# A nanobody against a Pseudomonas response regulator domain

A methionine sits in a loop of the target, a response regulatory domain-containing protein from Pseudomonas. Beside it, helices offer leucines interspersed with polar and acidic side chains. The binder is a 112-residue nanobody, and both chains are numbered sequentially rather than by an antibody scheme. Nothing here has been assayed: the structures and all effects on binding are a model's predictions.

Target sequence: MKPRSLDIQRQILVLEDDPRQRELLTEILTEQGLNVVAVASSDDALAHMDTRGSDTKLVIADVNVPGMLDGLAFAQLAAASWPTVPFIIISGYIDQDLAILPRRAAFLPKPWGVDDLCQLVENLLPRR

Starting nanobody: EVQLVESGGGLVQAGGSLRLSCVASGILVSEYGLAWYRQPPGNERDWVATIYQRYIAYADSVKGRFTVSRDNAKNTLYLQMNSLEPEDTATYYCWDEKNKIWGQGTLVTVSS

A model of the two together, with the target as the first chain:
Amino acid sequence: MKPRSLDIQRQILVLEDDPRQRELLTEILTEQGLNVVAVASSDDALAHMDTRGSDTKLVIADVNVPGMLDGLAFAQLAAASWPTVPFIIISGYIDQDLAILPRRAAFLPKPWGVDDLCQLVENLLPRR
Amino acid sequence: EVQLVESGGGLVQAGGSLRLSCVASGILVSEYGLAWYRQPPGNERDWVATIYQRYIAYADSVKGRFTVSRDNAKNTLYLQMNSLEPEDTATYYCWDEKNKIWGQGTLVTVSS
């Protein structure tokens, strides 16, 4: 394989409809050297995975987003189609009895801190 | 206006099969994200499977035994359940992901 850059091997999809939080997530992750693609709806997230799923190394999704699916339903479907991709699910409320996560997922409760986000990313992002 | 009506539940012996139906009105099953959930007696609802466009996902506990499908002409979502186990005993619900609408449920009892 001749990757155009090592940045593609570290591509992160961010699903967040709040433009301030989307910008903040993008800034934090870019400062960690990650290549970020940010979208505002579950439909745009699925479209991205359709074209770039094999390049995506981590997905960060807020539960409350517009589209045909909320962020958790998106993650369930995407994880089934791309089983090696880990997920971070951002939620203001976590009901562990109702939220069945993919095996490679973690919750990040709101309000979240930069250190907690970066630690989860380090724990879930594949080496390389 | 959106309604989901489940049917096909009943009593079945372990190892058996059953097909559930969810007839939709007010939405098209071809265009909406739909899911099956189940609520075992005395427990919370558990996710079973979701279908949207070409994407389908199953809970680990049912993968390989349950199959979701749609009949667009009948506007109906199906859940084919094979190799049933007593742990599959539950009320099964159809769920509309966008409109957040539940059906009334259909009871499946799997005897050992």

## Around the target's Met68

The first design puts asparagine in place of Tyr32 in CDR1 and isoleucine in place of Arg54 in CDR2. The tyrosine lies against the target's Met68, and the arginine forms a salt bridge with its Asp50. The pair gives a predicted gain and becomes the best design so far. Asn32 still meets Met68, while Ile54 has no lasting partner. The binder's Glu97 gains the target's Ala73, and its Tyr55 loses the target's Trp82. These contacts do not explain the gain, and neither mutation can be credited alone.

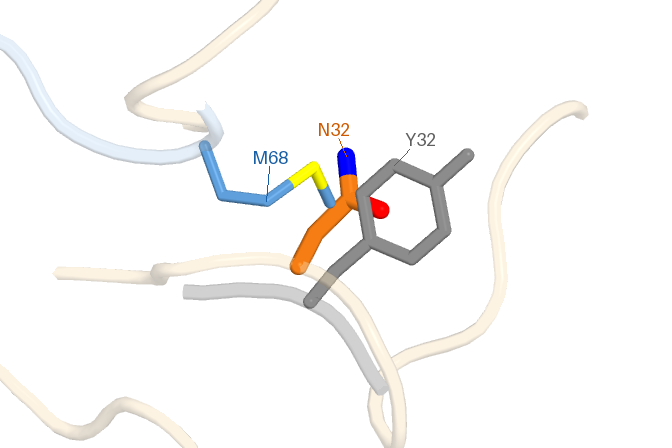
Asparagine in place of Tyr32 beside the target's Met68, with the old side chain gray, the new one orange and target residues blue. Dashes in these pictures mark polar contacts in a single prediction; the discussion ignores those that don't recur across predictions.

Next comes methionine in place of Glu31, a CDR1 residue that only grazes the target's Met68. Predicted affinity is much lower. The model cannot place this variant reliably, so why such a peripheral position matters is unclear.

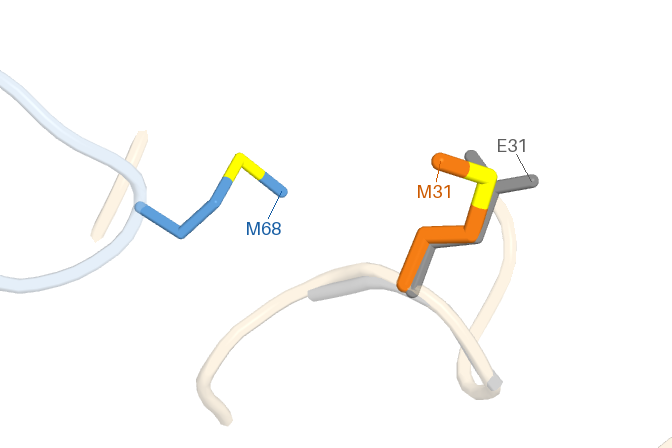
Methionine in place of Glu31, overlaid on the earlier pose near the target's Met68.

Arginine goes in place of Tyr52 in CDR2, whose ring lies against the target's Leu46, Met68 and Leu69 and whose hydroxyl hydrogen-bonds to its Asp43. The mutation is predicted to be strongly deleterious. No dependable binding geometry emerges. A flexible, charged side chain is probably a poor substitute for a ring among these nonpolar residues.

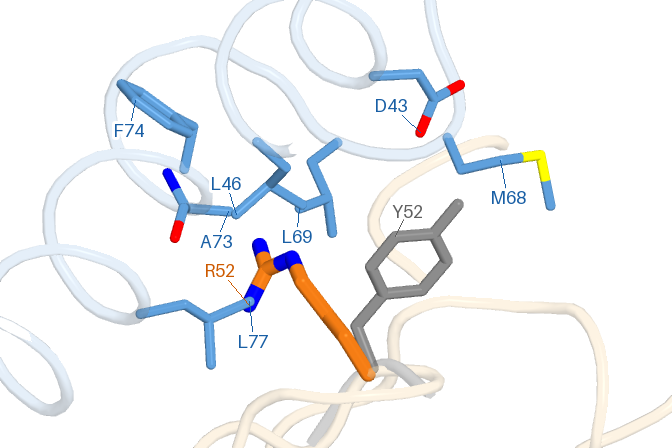
Arginine in place of Tyr52, overlaid on the earlier pose among the target's Asp43, Leu46, Met68, Leu69 and Leu77.

## CDR3 and the target's Asp70

One design combines alanine in place of Gly33 with glutamine in place of Glu97. The glycine, in CDR1, brushes the target's Met68 and Leu69. The glutamate, in CDR3, rests on the target's Leu69 and Ala73, close to the like charge of Asp70. The modelled interaction gets weaker. Ala33 adds no real contact, Gln97 only skims the surface, and the binder's Lys100 loses its salt bridge to Asp70, although Tyr55 regains the target's Trp82. These losses may outweigh any relief of repulsion, but either mutation could be responsible.

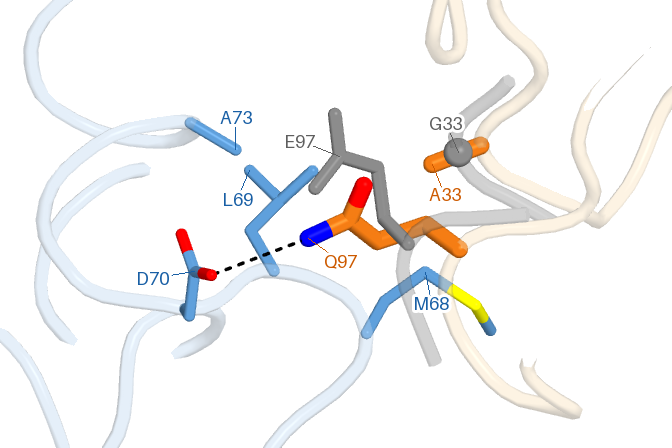
Alanine in place of Gly33 and glutamine in place of Glu97, with the target's Met68, Leu69, Asp70 and Ala73.

Asparagine in place of Glu97 alters the same contact with the target's Leu69 and Ala73, this time with Gly33 intact. Predicted affinity is higher, and this becomes the best design so far. Asn97 keeps Leu69 and hydrogen-bonds to the backbone of Asp70. Elsewhere, the binder's Thr50 gains a hydrogen bond to the target's Gln76, and Tyr52 reaches its Leu77. The short, neutral amide probably helps by exchanging charge repulsion for a well-placed bond.

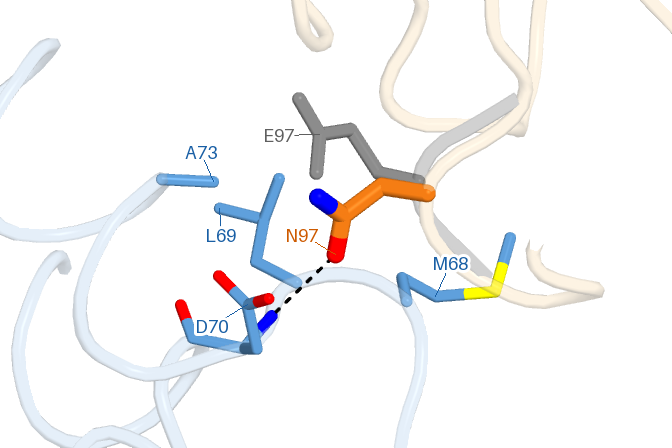
Asparagine in place of Glu97, with the target's Met68, Leu69, Asp70 and Ala73.

## CDR2 and the helical face

Lysine is tried in place of Ile54, which has no persistent contact with the target. The mutation is predicted to be beneficial. Lys54 forms a salt bridge with the target's Asp50, as the original arginine does, and this charge pairing is the likely source of the gain. The best design so far now carries Asn32, Lys54 and Asn97.

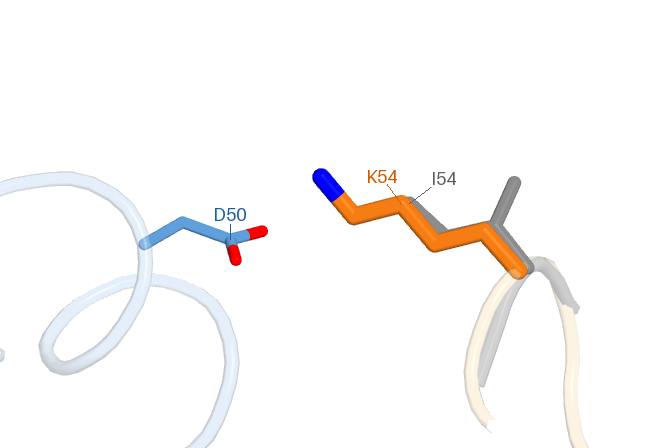
Lysine in place of Ile54, with the target's Asp50.

The following design has leucine in place of Ala57 and tyrosine in place of Asn97. The alanine, in CDR2, touches the target's Leu77, while the asparagine holds its Leu69 and the Asp70 backbone. The result is a large predicted loss. Leu57 meets the target's Gln76 and Leu77, Tyr97 covers its Leu69, Asp70 and Ala73, and CDR1 gains contacts with its Met68. However, the backbone bond from position 97 disappears, and the binder's Trp47 and Thr50 lose their hydrogen bonds to Gln76. Extra bulk at either position may shift the nanobody.

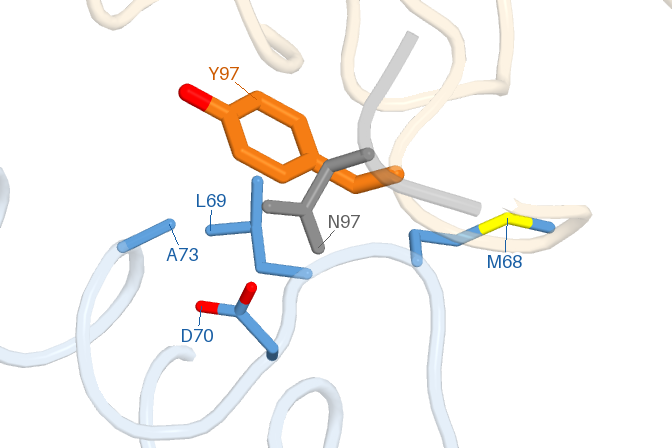
Tyrosine in place of Asn97, with the target's Met68, Leu69, Asp70 and Ala73.

With proline in place of Ala57, only the small side chain against the target's Leu77 is exchanged. The modelled interaction gets much weaker. Pro57 touches the target's Leu77 and Ala80, but the binder's Thr50 leaves Leu77, and both it and Trp47 again lose their bonds to Gln76. Proline is bulkier than alanine and lacks a backbone NH, so it may distort this stretch of CDR2.

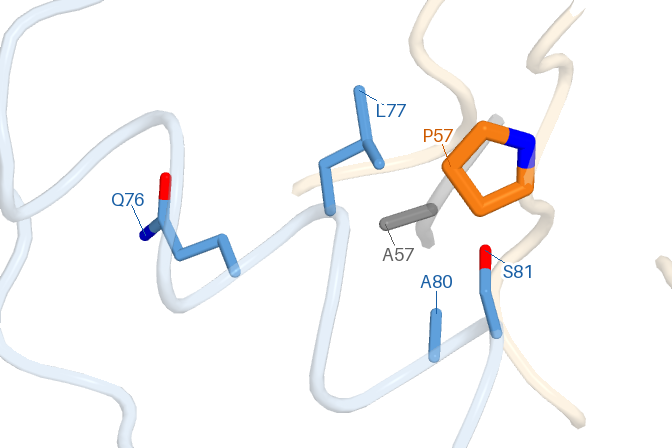
Proline in place of Ala57, with the target's Gln76, Leu77, Ala80 and Ser81.

Histidine then goes in place of Tyr55, a CDR2 residue that nestles against the target's Leu46, Leu77 and Trp82 and hydrogen-bonds to its Asp50. Predicted affinity is lower. His55 keeps all these partners and adds a bond to the target's Ser81, yet the binder's bonds to Gln76 vanish and its Tyr52 sits less closely against Asp43. The smaller, more polar ring may seat the whole loop less well.

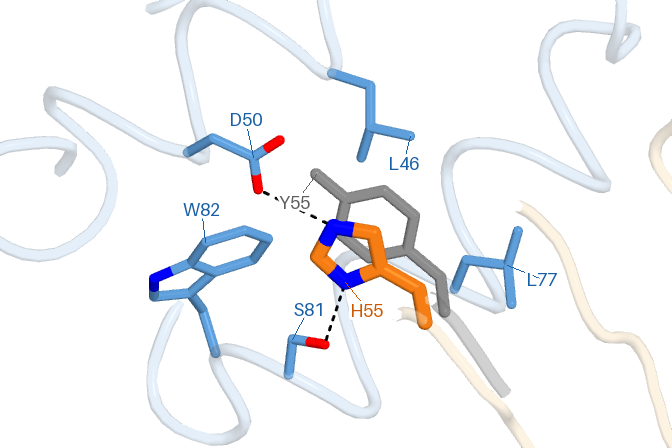
Histidine in place of Tyr55, with the target's Leu46, Asp50, Leu77, Ser81 and Trp82.

Another design puts lysine in place of Tyr52, which now spans the target's Asp43, Leu46, Met68, Leu69 and Leu77. A large predicted loss follows. Lys52 retains only Met68 and Leu69, forming no salt bridge with Asp43, and the binder's Trp47 loses its bond to Gln76. As with arginine, a positive charge seems unable to make up for the missing ring.

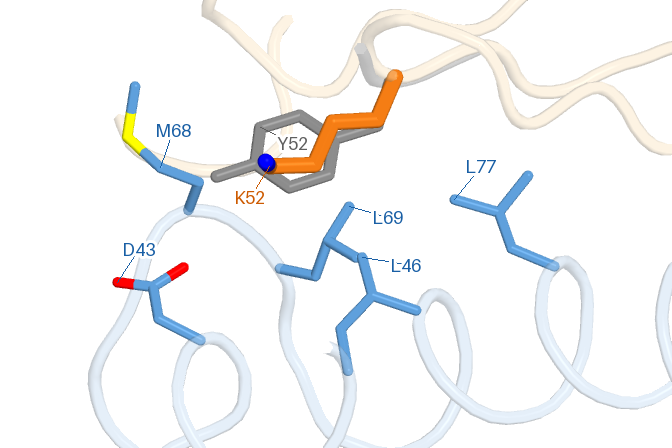
Lysine in place of Tyr52, with the target's Asp43, Leu46, Met68, Leu69 and Leu77.

## The rim and center of the interface

Isoleucine in place of Leu28 changes a CDR1 residue with no regular target partner. This is predicted to be neutral, and the best design so far keeps its leucine. Ile28 also stays clear of the target, as might be expected for so similar a side chain.

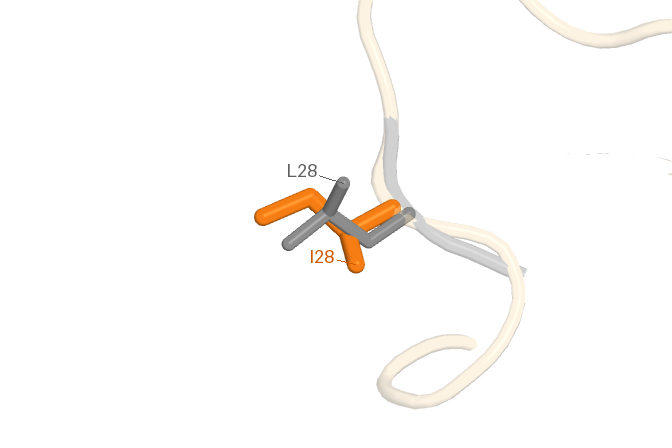
Isoleucine in place of Leu28, with no target residue near enough to show.

In CDR2, histidine goes in place of Gln53, which just reaches the target's Asp43. Predicted affinity is essentially unchanged, so the glutamine stays. His53 makes no sustained contact, while the binder's Asn32 settles against the target's Met68. The glancing contact with Asp43 appears to contribute little.

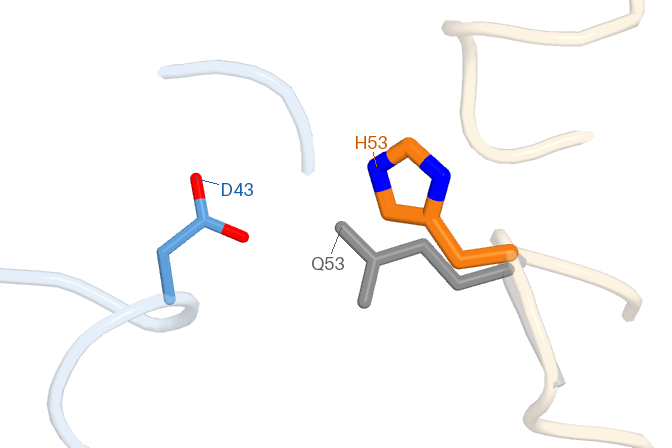
Histidine in place of Gln53, with the target's Asp43.

Leucine in place of Tyr55 revisits the ring that joins the target's Leu46, Asp50, Leu77 and Trp82. The mutation is predicted to be deleterious. Leu55 keeps the two leucines but loses Trp82 and cannot hydrogen-bond to Asp50. The neighboring Lys54 loses its salt bridge too, suggesting that the tyrosine helps position it.

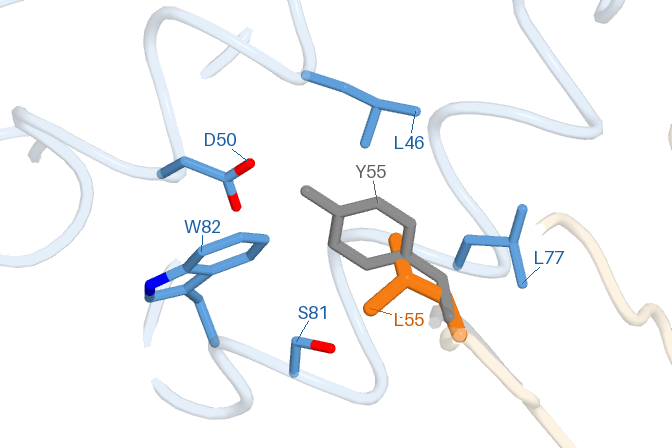
Leucine in place of Tyr55, with the target's Leu46, Asp50, Leu77, Ser81 and Trp82.

Aspartate is tried in place of Gly33, which lies in light contact with the target's Met68 and Leu69. The modelled interaction gets far weaker. Asp33 presses on Leu69, and CDR3 rearranges its contacts. Asn97 still bonds to the target's Asp70 but gives up its backbone and Leu69, Lys98 bonds to the backbone of the target's Gly67, and Lys100 loses its salt bridge. There is probably little room here for a side chain, especially an acidic one beside a leucine.

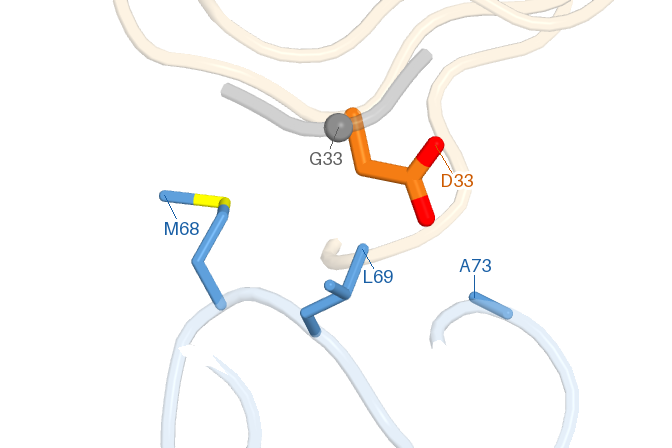
Aspartate in place of Gly33, with the target's Met68, Leu69 and Ala73.

Isoleucine in place of Tyr55 again replaces the partner of the target's Leu46, Asp50, Leu77 and Trp82. Here the predicted loss is large. Ile55 touches only Leu77, and the salt bridge from the binder's Lys54 is gone. Branching close to the backbone may keep isoleucine from reaching even as far as leucine does.

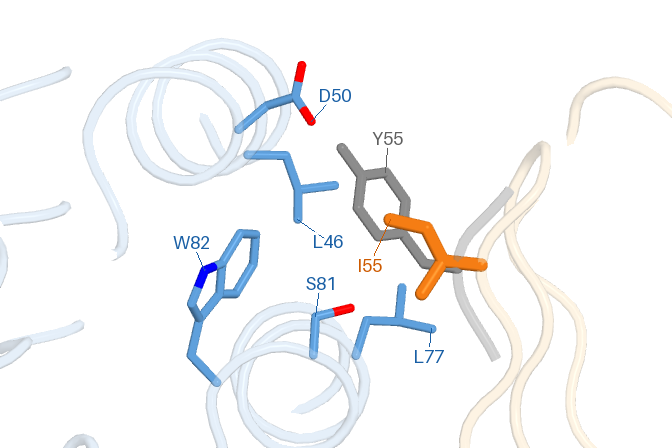
Isoleucine in place of Tyr55, with the target's Leu46, Asp50, Leu77, Ser81 and Trp82.

Phenylalanine in place of Tyr52 removes the hydroxyl that bonds to the target's Asp43, leaving the ring that lies among its leucines and Met68. Predicted affinity is lower. Phe52 keeps Leu46, Met68, Leu69 and Leu77 but loses Asp43. The drop is smaller than with arginine or lysine, which suggests that both ring and hydroxyl contribute.

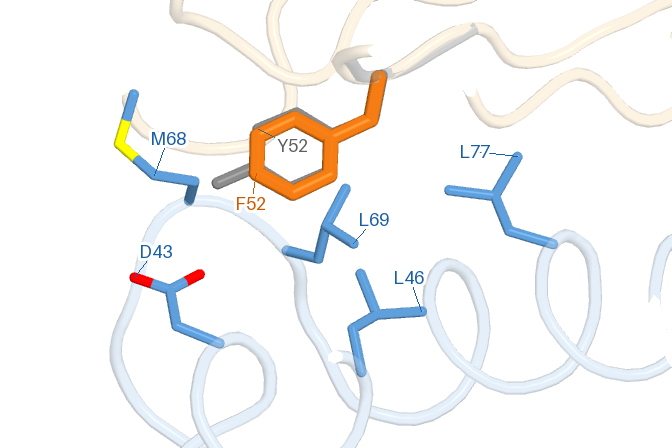
Phenylalanine in place of Tyr52, with the target's Asp43, Leu46, Met68, Leu69 and Leu77.

A further design has tyrosine in place of Asn32, which only brushes the target's Met68, and aspartate in place of Asn97, the partner of its Leu69 and Asp70 backbone. Together they are predicted to be strongly deleterious. Tyr32 lies against Met68, while Asp97 keeps the backbone bond but loses Leu69 and brings a negative charge back beside Asp70. The binder's bonds to the target's Gln76 also disappear. Repulsion is a plausible cause, though the two mutations cannot be separated.

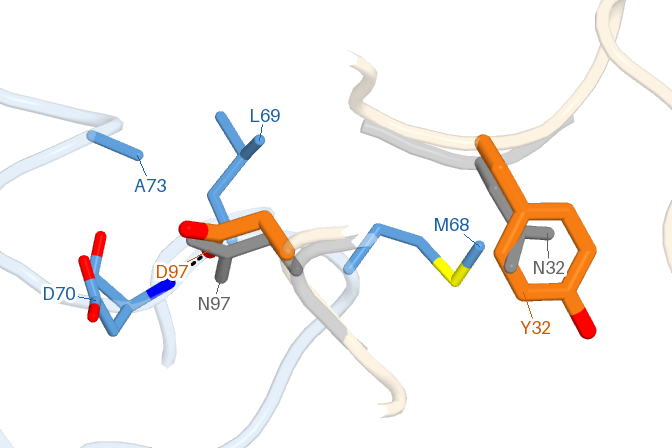
Tyrosine in place of Asn32 and aspartate in place of Asn97, with the target's Met68, Leu69, Asp70 and Ala73.

## What the target wants from a binder

The best design overall has asparagine in place of Tyr32, lysine in place of Arg54 and asparagine in place of Glu97. Its predicted affinity is much higher than the starting nanobody's, and its interface is modelled with confidence.

Final nanobody: EVQLVESGGGLVQAGGSLRLSCVASGILVSENGLAWYRQPPGNERDWVATIYQKYIAYADSVKGRFTVSRDNAKNTLYLQMNSLEPEDTATYYCWDNKNKIWGQGTLVTVSS

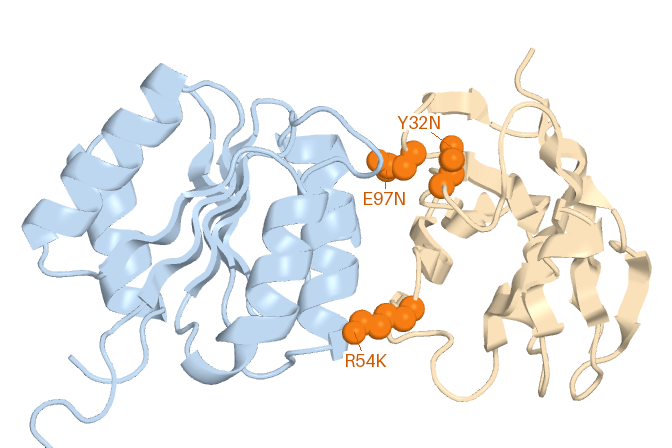
The final complex, with the target pale blue, the nanobody pale orange and the side chains that differ from the start as orange spheres.

The predictions favor tyrosines at binder positions 52 and 55. Each lays a ring on the nonpolar patch around the target's Leu46 and Leu77 and offers a hydroxyl to an aspartate, Asp43 and Asp50 respectively. They also favor lysine over isoleucine at 54, facing Asp50, and a short, neutral asparagine at 97, bonded to the Asp70 backbone. Asn32 belongs to the best design, but its own contribution is unresolved.

Supporting contacts, never mutated here, come from the binder's Trp47 and Thr50 at the target's Gln76, Lys98 at its Met68, and Lys100 at its Asp70. Binder positions 28 and 53 tolerate the substitutions tried.

The predictions argue for keeping Gly33 and Ala57 small and leaving Glu31 in place. They disfavor positive charge at 52, aliphatic side chains at 55, and acidic residues at 33 or 97. Above all, they discourage adding a local contact at the expense of the existing bonds to the target's Gln76 and Asp70.